# Fitting a helical minibinder to a charged HTH Crp-type surface

The site on this target, an HTH Crp-type domain-containing protein from Eubacteriales, posed a mixed chemical problem. Leucine, valine and alanine offered a nonpolar surface, but arginines, lysines and acids crowded around it. A binder had to cover the greasy part while accommodating charges of both signs.

Target sequence: MLNIVSMKNISLTQKIEFTSKRTTREKLLAYLATEAKKSGSSHFCIPFNRQELADYLSVERSAMSAELSKLRDDGVLKFHKNQFDLL

Starting binder, 91 residues: QENKLIVRIIMIIIKSAIKEEIRARKKGKGGESAADELKKLKKAAKKIKKLVKKAKDNEENLDEAIDKLKKLLKSSGYSTLLSILNKLINQ

Folding the sequences together gives this model.
């Protein structure tokens, strides 16, 4: 139960949805950090388009795209096509 | 420099965790306990930032920052990020 304190008044359905979105966001960030480390740079390309990346991470493409946009809006990263920058 | 990249990765993990907790607080109408968690996260982030800023070429300060980040991720339940951080450091 991640962040149980912030979820104590949330229904079970909302709790499951929140955890799933958090897991998708964590998978994205973990993957991108790993690729940055392998490339040796905070600017790098990945070998996947969006559908291929979603398949690789075992997540729904639409959910992945939403979490990716949140990471961008949070100032964590920027991207264009398969090019990424860790901010 | 590899240390510079690791520093960047630490900082984006912290930023992501803070932003997600802010978002969760807004949606969940967290009580006093949720506000306390966000305050602790921000305090830990500040400490880690200071350690990282002082770690020019000093591996000891970077190791301390990494240890504090691991504790933070574990206590906040970011198990996937914790696992990846462990892998990144051991490479």
């Amino acid at each position: 139960m991640l962040n149980i304190v912030s979820m104590k008044n949330i229904s079970l359905t909302q709790k499951i949805e929140f955890t799933s979105k958090r897991t998708t966001r964590e998978k994205l960030l973990a993957y991108l950090a790993t690729e940055a480390k392998k490339s040796g740079s905070s600017h790098f390309c990945i070998p996947f388009n969006r559908q291929e990346l979603a398949d690789y991470l075992s997540v729904e493409r639409s959910a992945m795209s939403a979490e990716l946009s949140k990471l961008r809006d949070d100032g964590v990263l920027k991207f264009h096509k398969n090019q990424f920058d860790l901010l | 420099q590899e240390n510079k990249l690791i520093v960047r990765i630490i900082m984006i993990i912290i930023k992501s965790a803070i932003k997600e907790e802010i978002r969760a607080r807004k949606k969940g109408k967290g009580g006093e306990s949720a506000a306390d968690e966000l305050k602790k996260l921000k305090k830990a982030a500040k400490k880690i930032k200071k350690l990282v800023k002082k770690a020019k070429d000093n591996e000891e300060n970077l190791d301390e920052a990494i240890d504090k980040l691991k504790k933070l991720l574990k206590s906040s339940g970011y198990s996937t990020l914790l696992s990846i951080l462990n892998k990144l450091i051991n490479q």

Every structure here was computed, and every verdict on binding came from a predicted score for the interface, with nothing measured. In the starting model, the binder's helix 1 ran across the site, with helix 4 alongside. Each trial mutated the incumbent, the best binder up to that point.

## The middle of helix 1 and the approach to helix 4

Trial 1 combined I13A and E20I, and predicted affinity was far lower. In helix 1, I13 had grazed the target's L29, while E20 had rested against target R22 and formed a salt bridge with R25. The variant had no reliable pose. Losing the charge pair may have mattered, but the two mutations could not be separated.

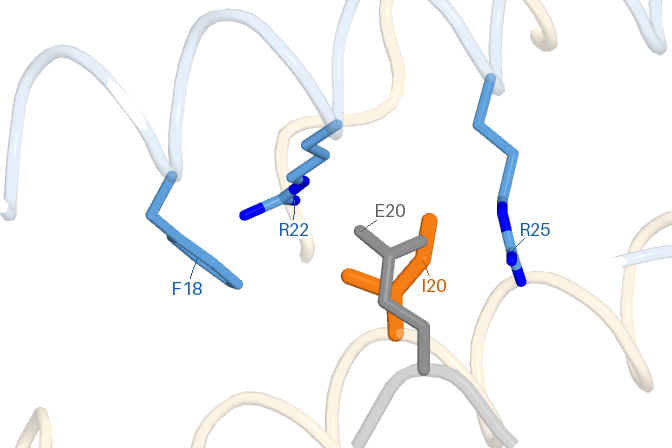
E20I near target F18, R22 and R25, with the old side chain in gray, the new one in orange and target residues in blue. Dashes in these pictures mark polar contacts in a single prediction; the text goes by what most predictions agree on, which may be fewer bonds.

Trial 2, S76N in helix 3, was predicted to bind worse. The serine's backbone had hydrogen-bonded to target R22, whereas asparagine held no lasting contact. The distant salt bridge from binder E2 to target K37 also vanished, suggesting an effect beyond the mutated position.

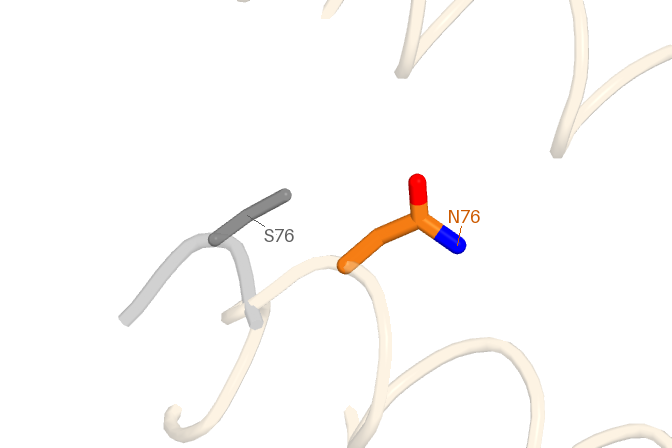
S76N, with the old binder laid onto the new pose and no target residue near enough to draw.

With Y78L in trial 3, predicted affinity was higher, and the variant became the incumbent. This loop tyrosine had lain against target R22 and E26; leucine made no stable contact. The pose shifted, bringing binder I6 and I9 against target K37 and binder I12 against L87, while some other packing was lost. Removing the bulky ring may have let helix 1 settle differently.

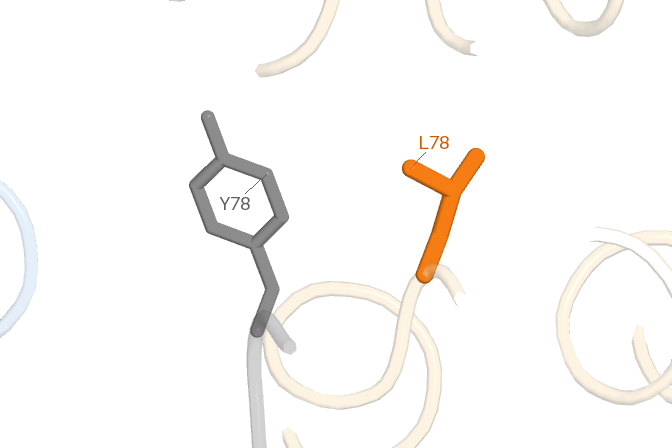
Y78L, with the old binder overlaid on the new pose and no target residue close enough to show.

Trial 4 paired I13Y with E20D and was far inferior by the score. I13 had lightly brushed target L29 and A33, and E20 now lay against target R25 and paired with K70. No dependable pose emerged for the variant. Tyrosine may have been too large, aspartate too short, or both.

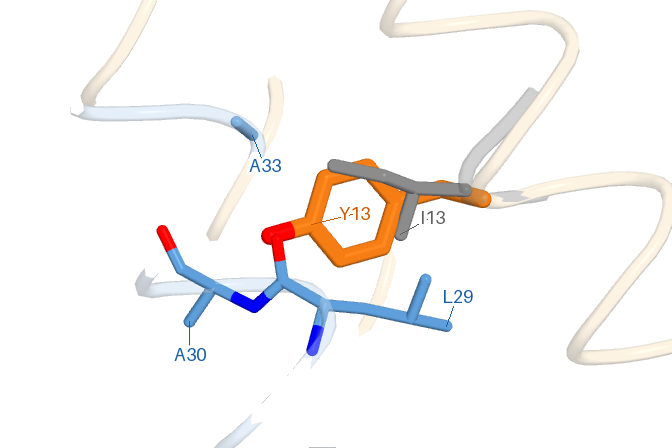
I13Y beside target L29, A30 and A33.

## Helix 4 and the edges of helix 1

T80S, in trial 5, left predicted affinity about the same and was not kept. The helix 4 threonine had packed against target E26, which serine only skimmed, and binder S16 lost its hydrogen bond to target R25. The extra methyl group apparently contributed little.

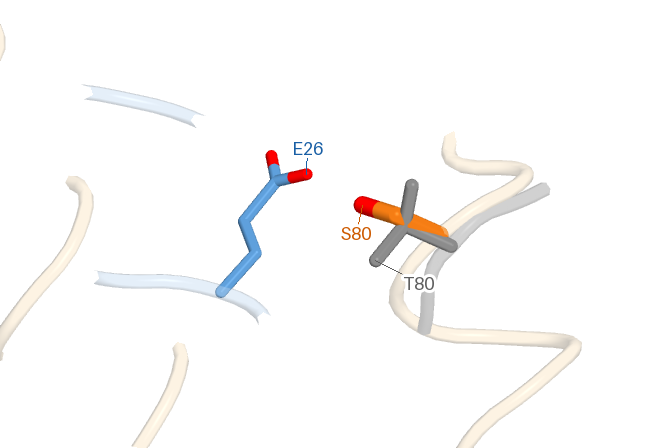
T80S next to target E26.

Trial 6 introduced M11R, which was predicted to bind far worse. This helix 1 methionine had no persistent target contact, and arginine just reached target L87. Binder I9 lost its packing on target K37 and binder Q91 its hydrogen bond to the backbone of T34, but other contacts appeared. These exchanges did not clearly explain so large a drop.

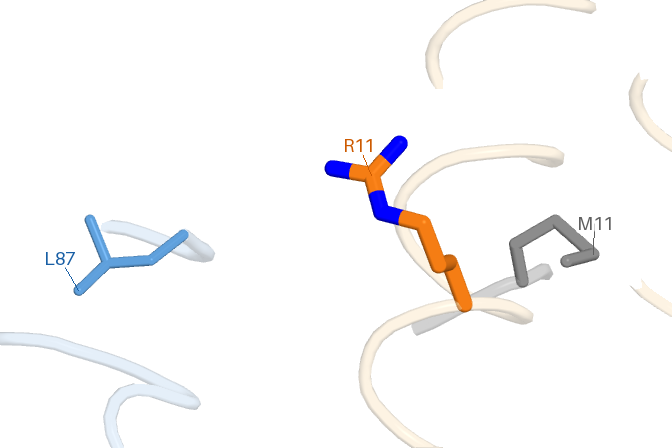
M11R near target L87.

In trial 7, K87E was level with the incumbent by the score, so lysine stayed. Where the helix 4 lysine had made no steady contact, glutamate formed a salt bridge with target R22. Binder S83 also bonded to that arginine, while binder I9 left target K37. An exposed charge pair competes with water, which may be why it brought no net gain.

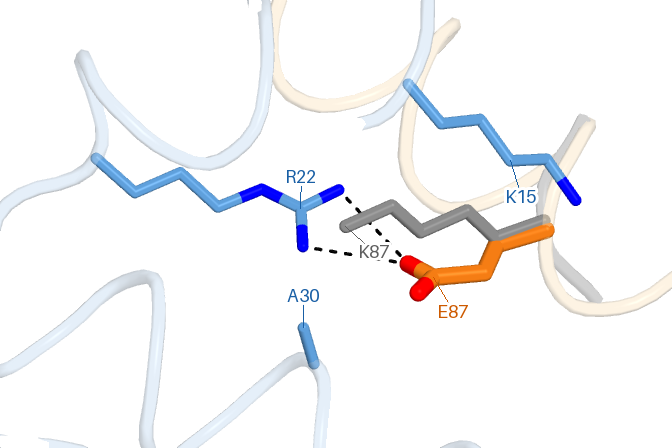
K87E with target K15, R22 and A30, the old binder laid onto the new pose.

## The end of helix 1 and its loop

Predicted affinity was far lower for G28A in trial 8. The loop glycine had no regular target contact, yet alanine left the complex without a trustworthy pose. Contacts offered no explanation, though glycine can adopt backbone angles that strain other residues, and the turn may have needed that freedom.

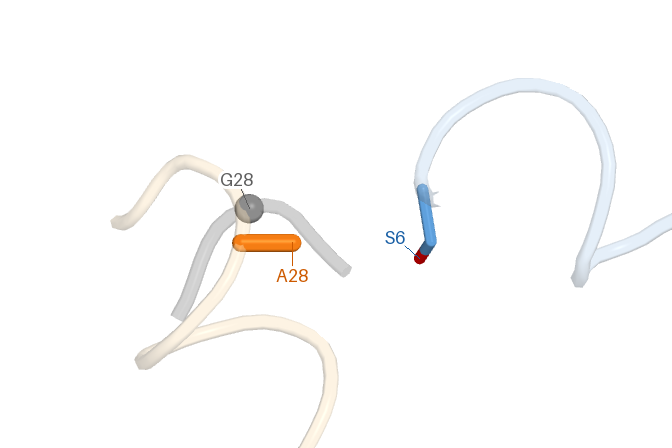
G28A near target S6.

Trial 9, R23M, was far inferior by the score. The helix 1 arginine had formed a salt bridge with target D74, despite sitting near the like charge of target K70. With methionine, which is long but neutral, no convincing pose was found. The pairing with D74 probably outweighed the repulsion.

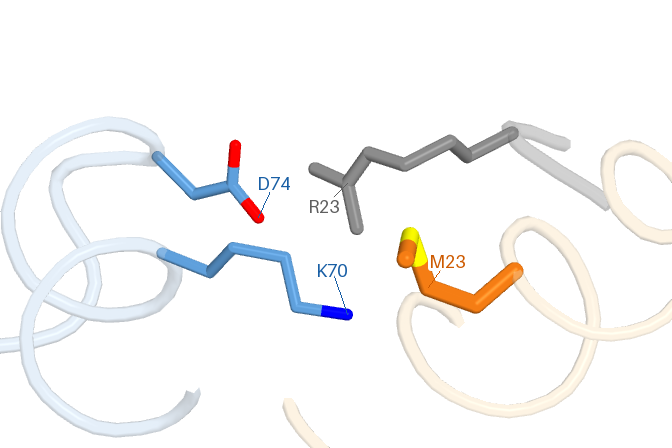
R23M with target K70 and D74, the variant laid onto the earlier design's pose.

G30M made little difference to predicted affinity in trial 10 and was set aside. The glycine had no stable contact, and methionine only brushed target F18. This loop position seemed more tolerant than binder G28, but such a glancing touch apparently added little.

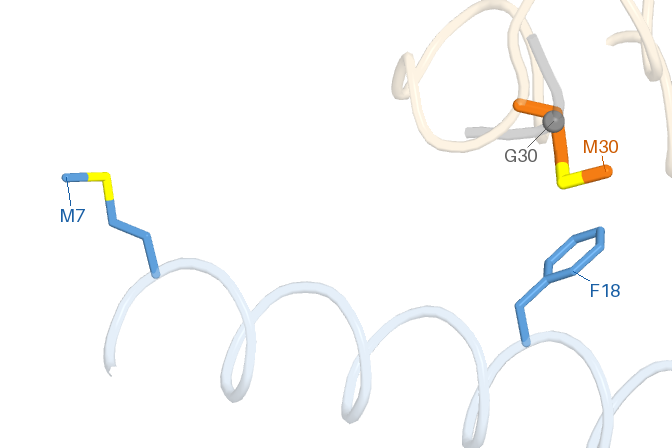
G30M near target M7 and F18.

## The binder's termini and helix 3

Trial 11 joined I6E with Q91S, and the pair was predicted to bind far worse. In helix 1, I6 had packed against target K37, and glutamate formed a salt bridge with it instead. The terminal Q91 had nestled against target T34, K37 and K38 with backbone hydrogen bonds, none of which serine maintained. The pose moved, and binder E2 lost its own bridge to K37. Either mutation could have been responsible.

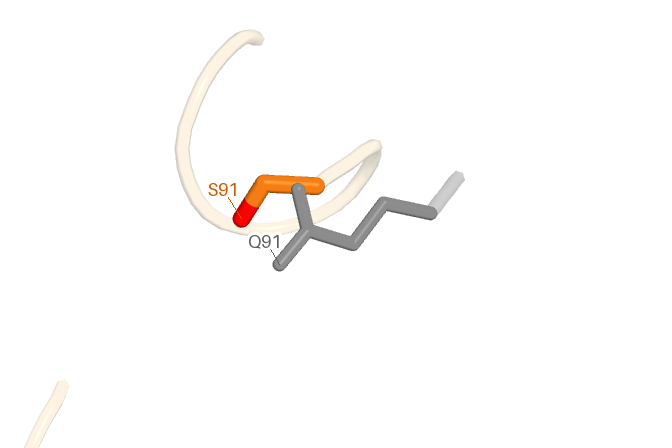
Q91S, with the old binder laid onto the new pose and no target residue within drawing range.

For R8V, in trial 12, predicted affinity was essentially unchanged, and the incumbent stood. The helix 1 arginine had hydrogen-bonded to target S42, while valine kept no contact. In a shifted pose, binder E2, I6 and I9 let go of target K37, but binder L5 gained target S42 and binder K15 gained G75 and V76. The gains may have offset the losses.

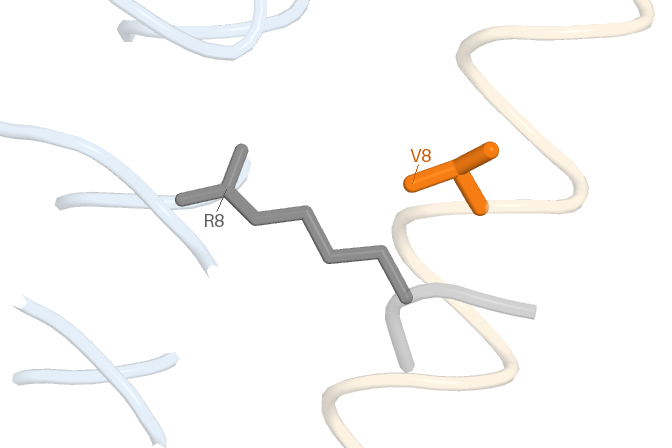
R8V, with the old binder overlaid on the new pose and no target residue near enough to show.

Trial 13, L69I, was superior by the score and joined Y78L in the incumbent. Neither side chain at this helix 3 position held a target contact, so the interface did not explain the gain. Isoleucine's different branching may have adjusted packing within the binder.

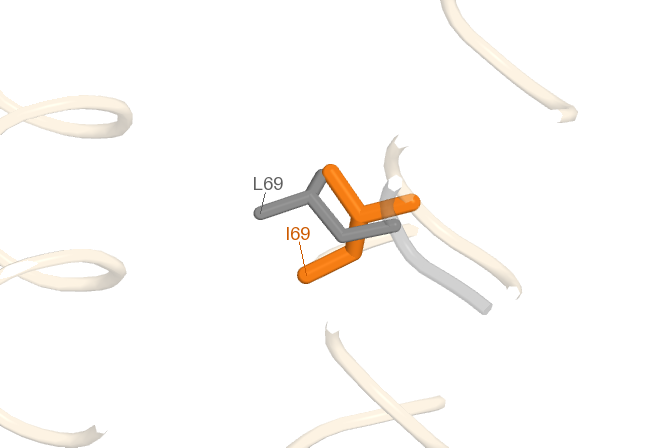
L69I, with no target residue close enough to draw.

Next door, K70R in trial 14 was predicted to bind about as well as the incumbent and was not adopted. Neither the binder's lysine nor its replacement engaged the target steadily, and the swap preserved the positive charge.

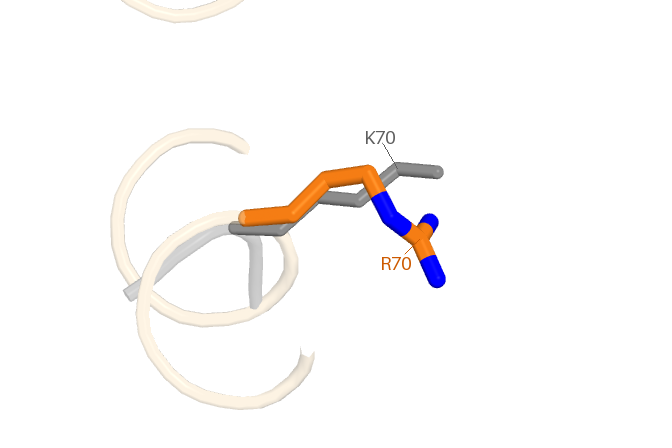
K70R in the binder, with no target residue near enough to appear.

## Along the contact face of helix 1

Trial 15 made I6Q, and predicted affinity was far lower. Isoleucine had packed on target K37, whereas glutamine found no lasting partner. Binder E2 again lost its bridge to K37, and binder I12 left target L87, despite new packing elsewhere. Together with trial 11, this suggested that position 6 suited a nonpolar group, which can lie along a lysine's hydrocarbon stem.

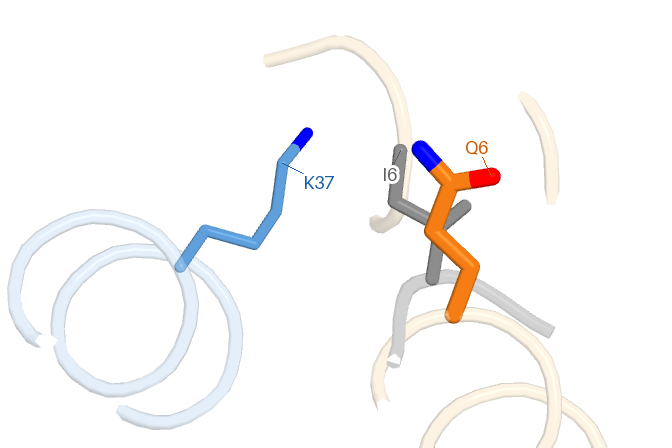
I6Q beside target K37.

R8H and K19I, combined in trial 16, were predicted to bind better, and both were carried forward. R8 had hydrogen-bonded to target S42 and the backbone of L86; histidine only grazed those residues and L87. Isoleucine kept K19's packing against target D74 without its hydrogen bond to that backbone. Binder L5, I9 and K15 gained contacts with target S42, A36 and G75, respectively, while binder T80 left target E26. Less positive charge may have suited this lysine- and arginine-rich site, but neither mutation could be credited alone.

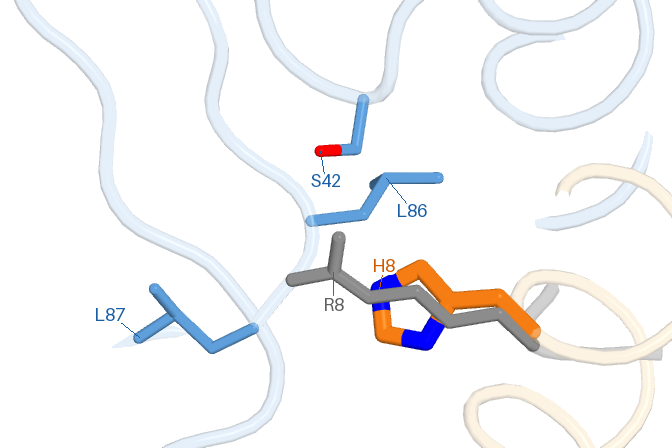
R8H near target S42, L86 and L87.

In trial 17, E20A was inferior by the score. Glutamate had bridged to target R25 and K70, although it also lay near the target's acidic E67 and D74. Alanine still packed on R25 but could not pair with either positive charge. This single mutation suggested that the acid was worth its unfavorable neighbors.

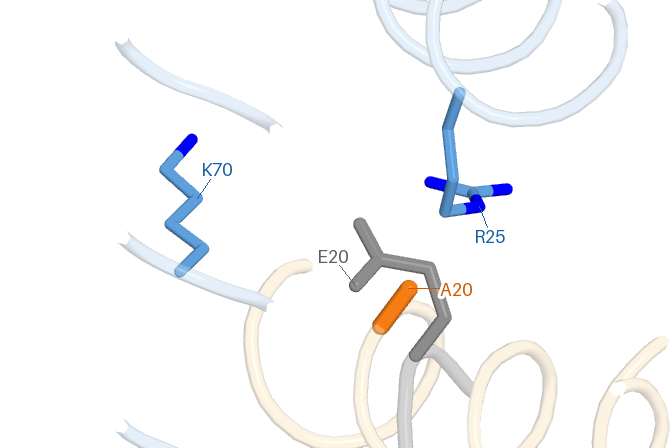
E20A with target R25 and K70.

## The whole interface

The best design was the incumbent from trial 16, carrying R8H, K19I, L69I and Y78L. Its modelled interface was confident, and its predicted affinity was far higher than that of the starting binder.

Final sequence: QENKLIVHIIMIIIKSAIIEEIRARKKGKGGESAADELKKLKKAAKKIKKLVKKAKDNEENLDEAIDKIKKLLKSSGLSTLLSILNKLINQ

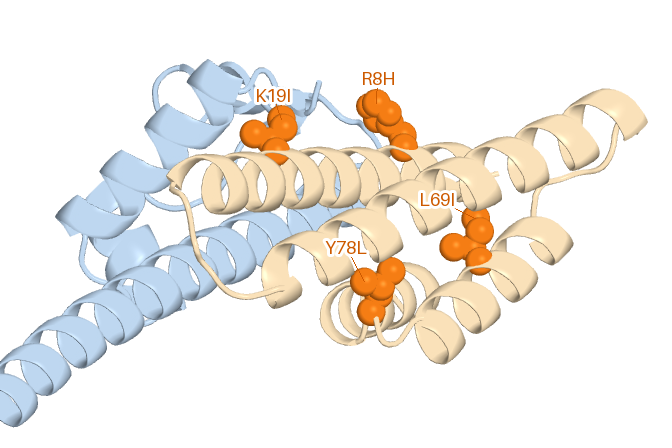
The final complex, with the target in pale blue, the binder in pale orange and side chains that differ from the start as orange spheres.

For this target, the predictions favored a nonpolar face with precisely placed charges. Binder L5 covered the target's loop from G40 to S42, and I12 met target L86 and L87. Binder I6, I9 and L88 surrounded target K37, with E2 supplying a countercharge and Q91 hydrogen-bonding to the nearby backbone. Further along helix 1, the preferred arrangement was glutamate at position 20 for target R25 and K70, and arginine at 23 for target D74.

The models also favored leucine over tyrosine at binder position 78, isoleucine at 69, and histidine at 8 together with isoleucine at 19. They argued against polar replacements for binder I6, arginine at 11, alanine at 28, asparagine at 76, and removing the charge at 20 or 23. An added salt bridge or hydrophobic touch was not enough on its own to raise predicted affinity.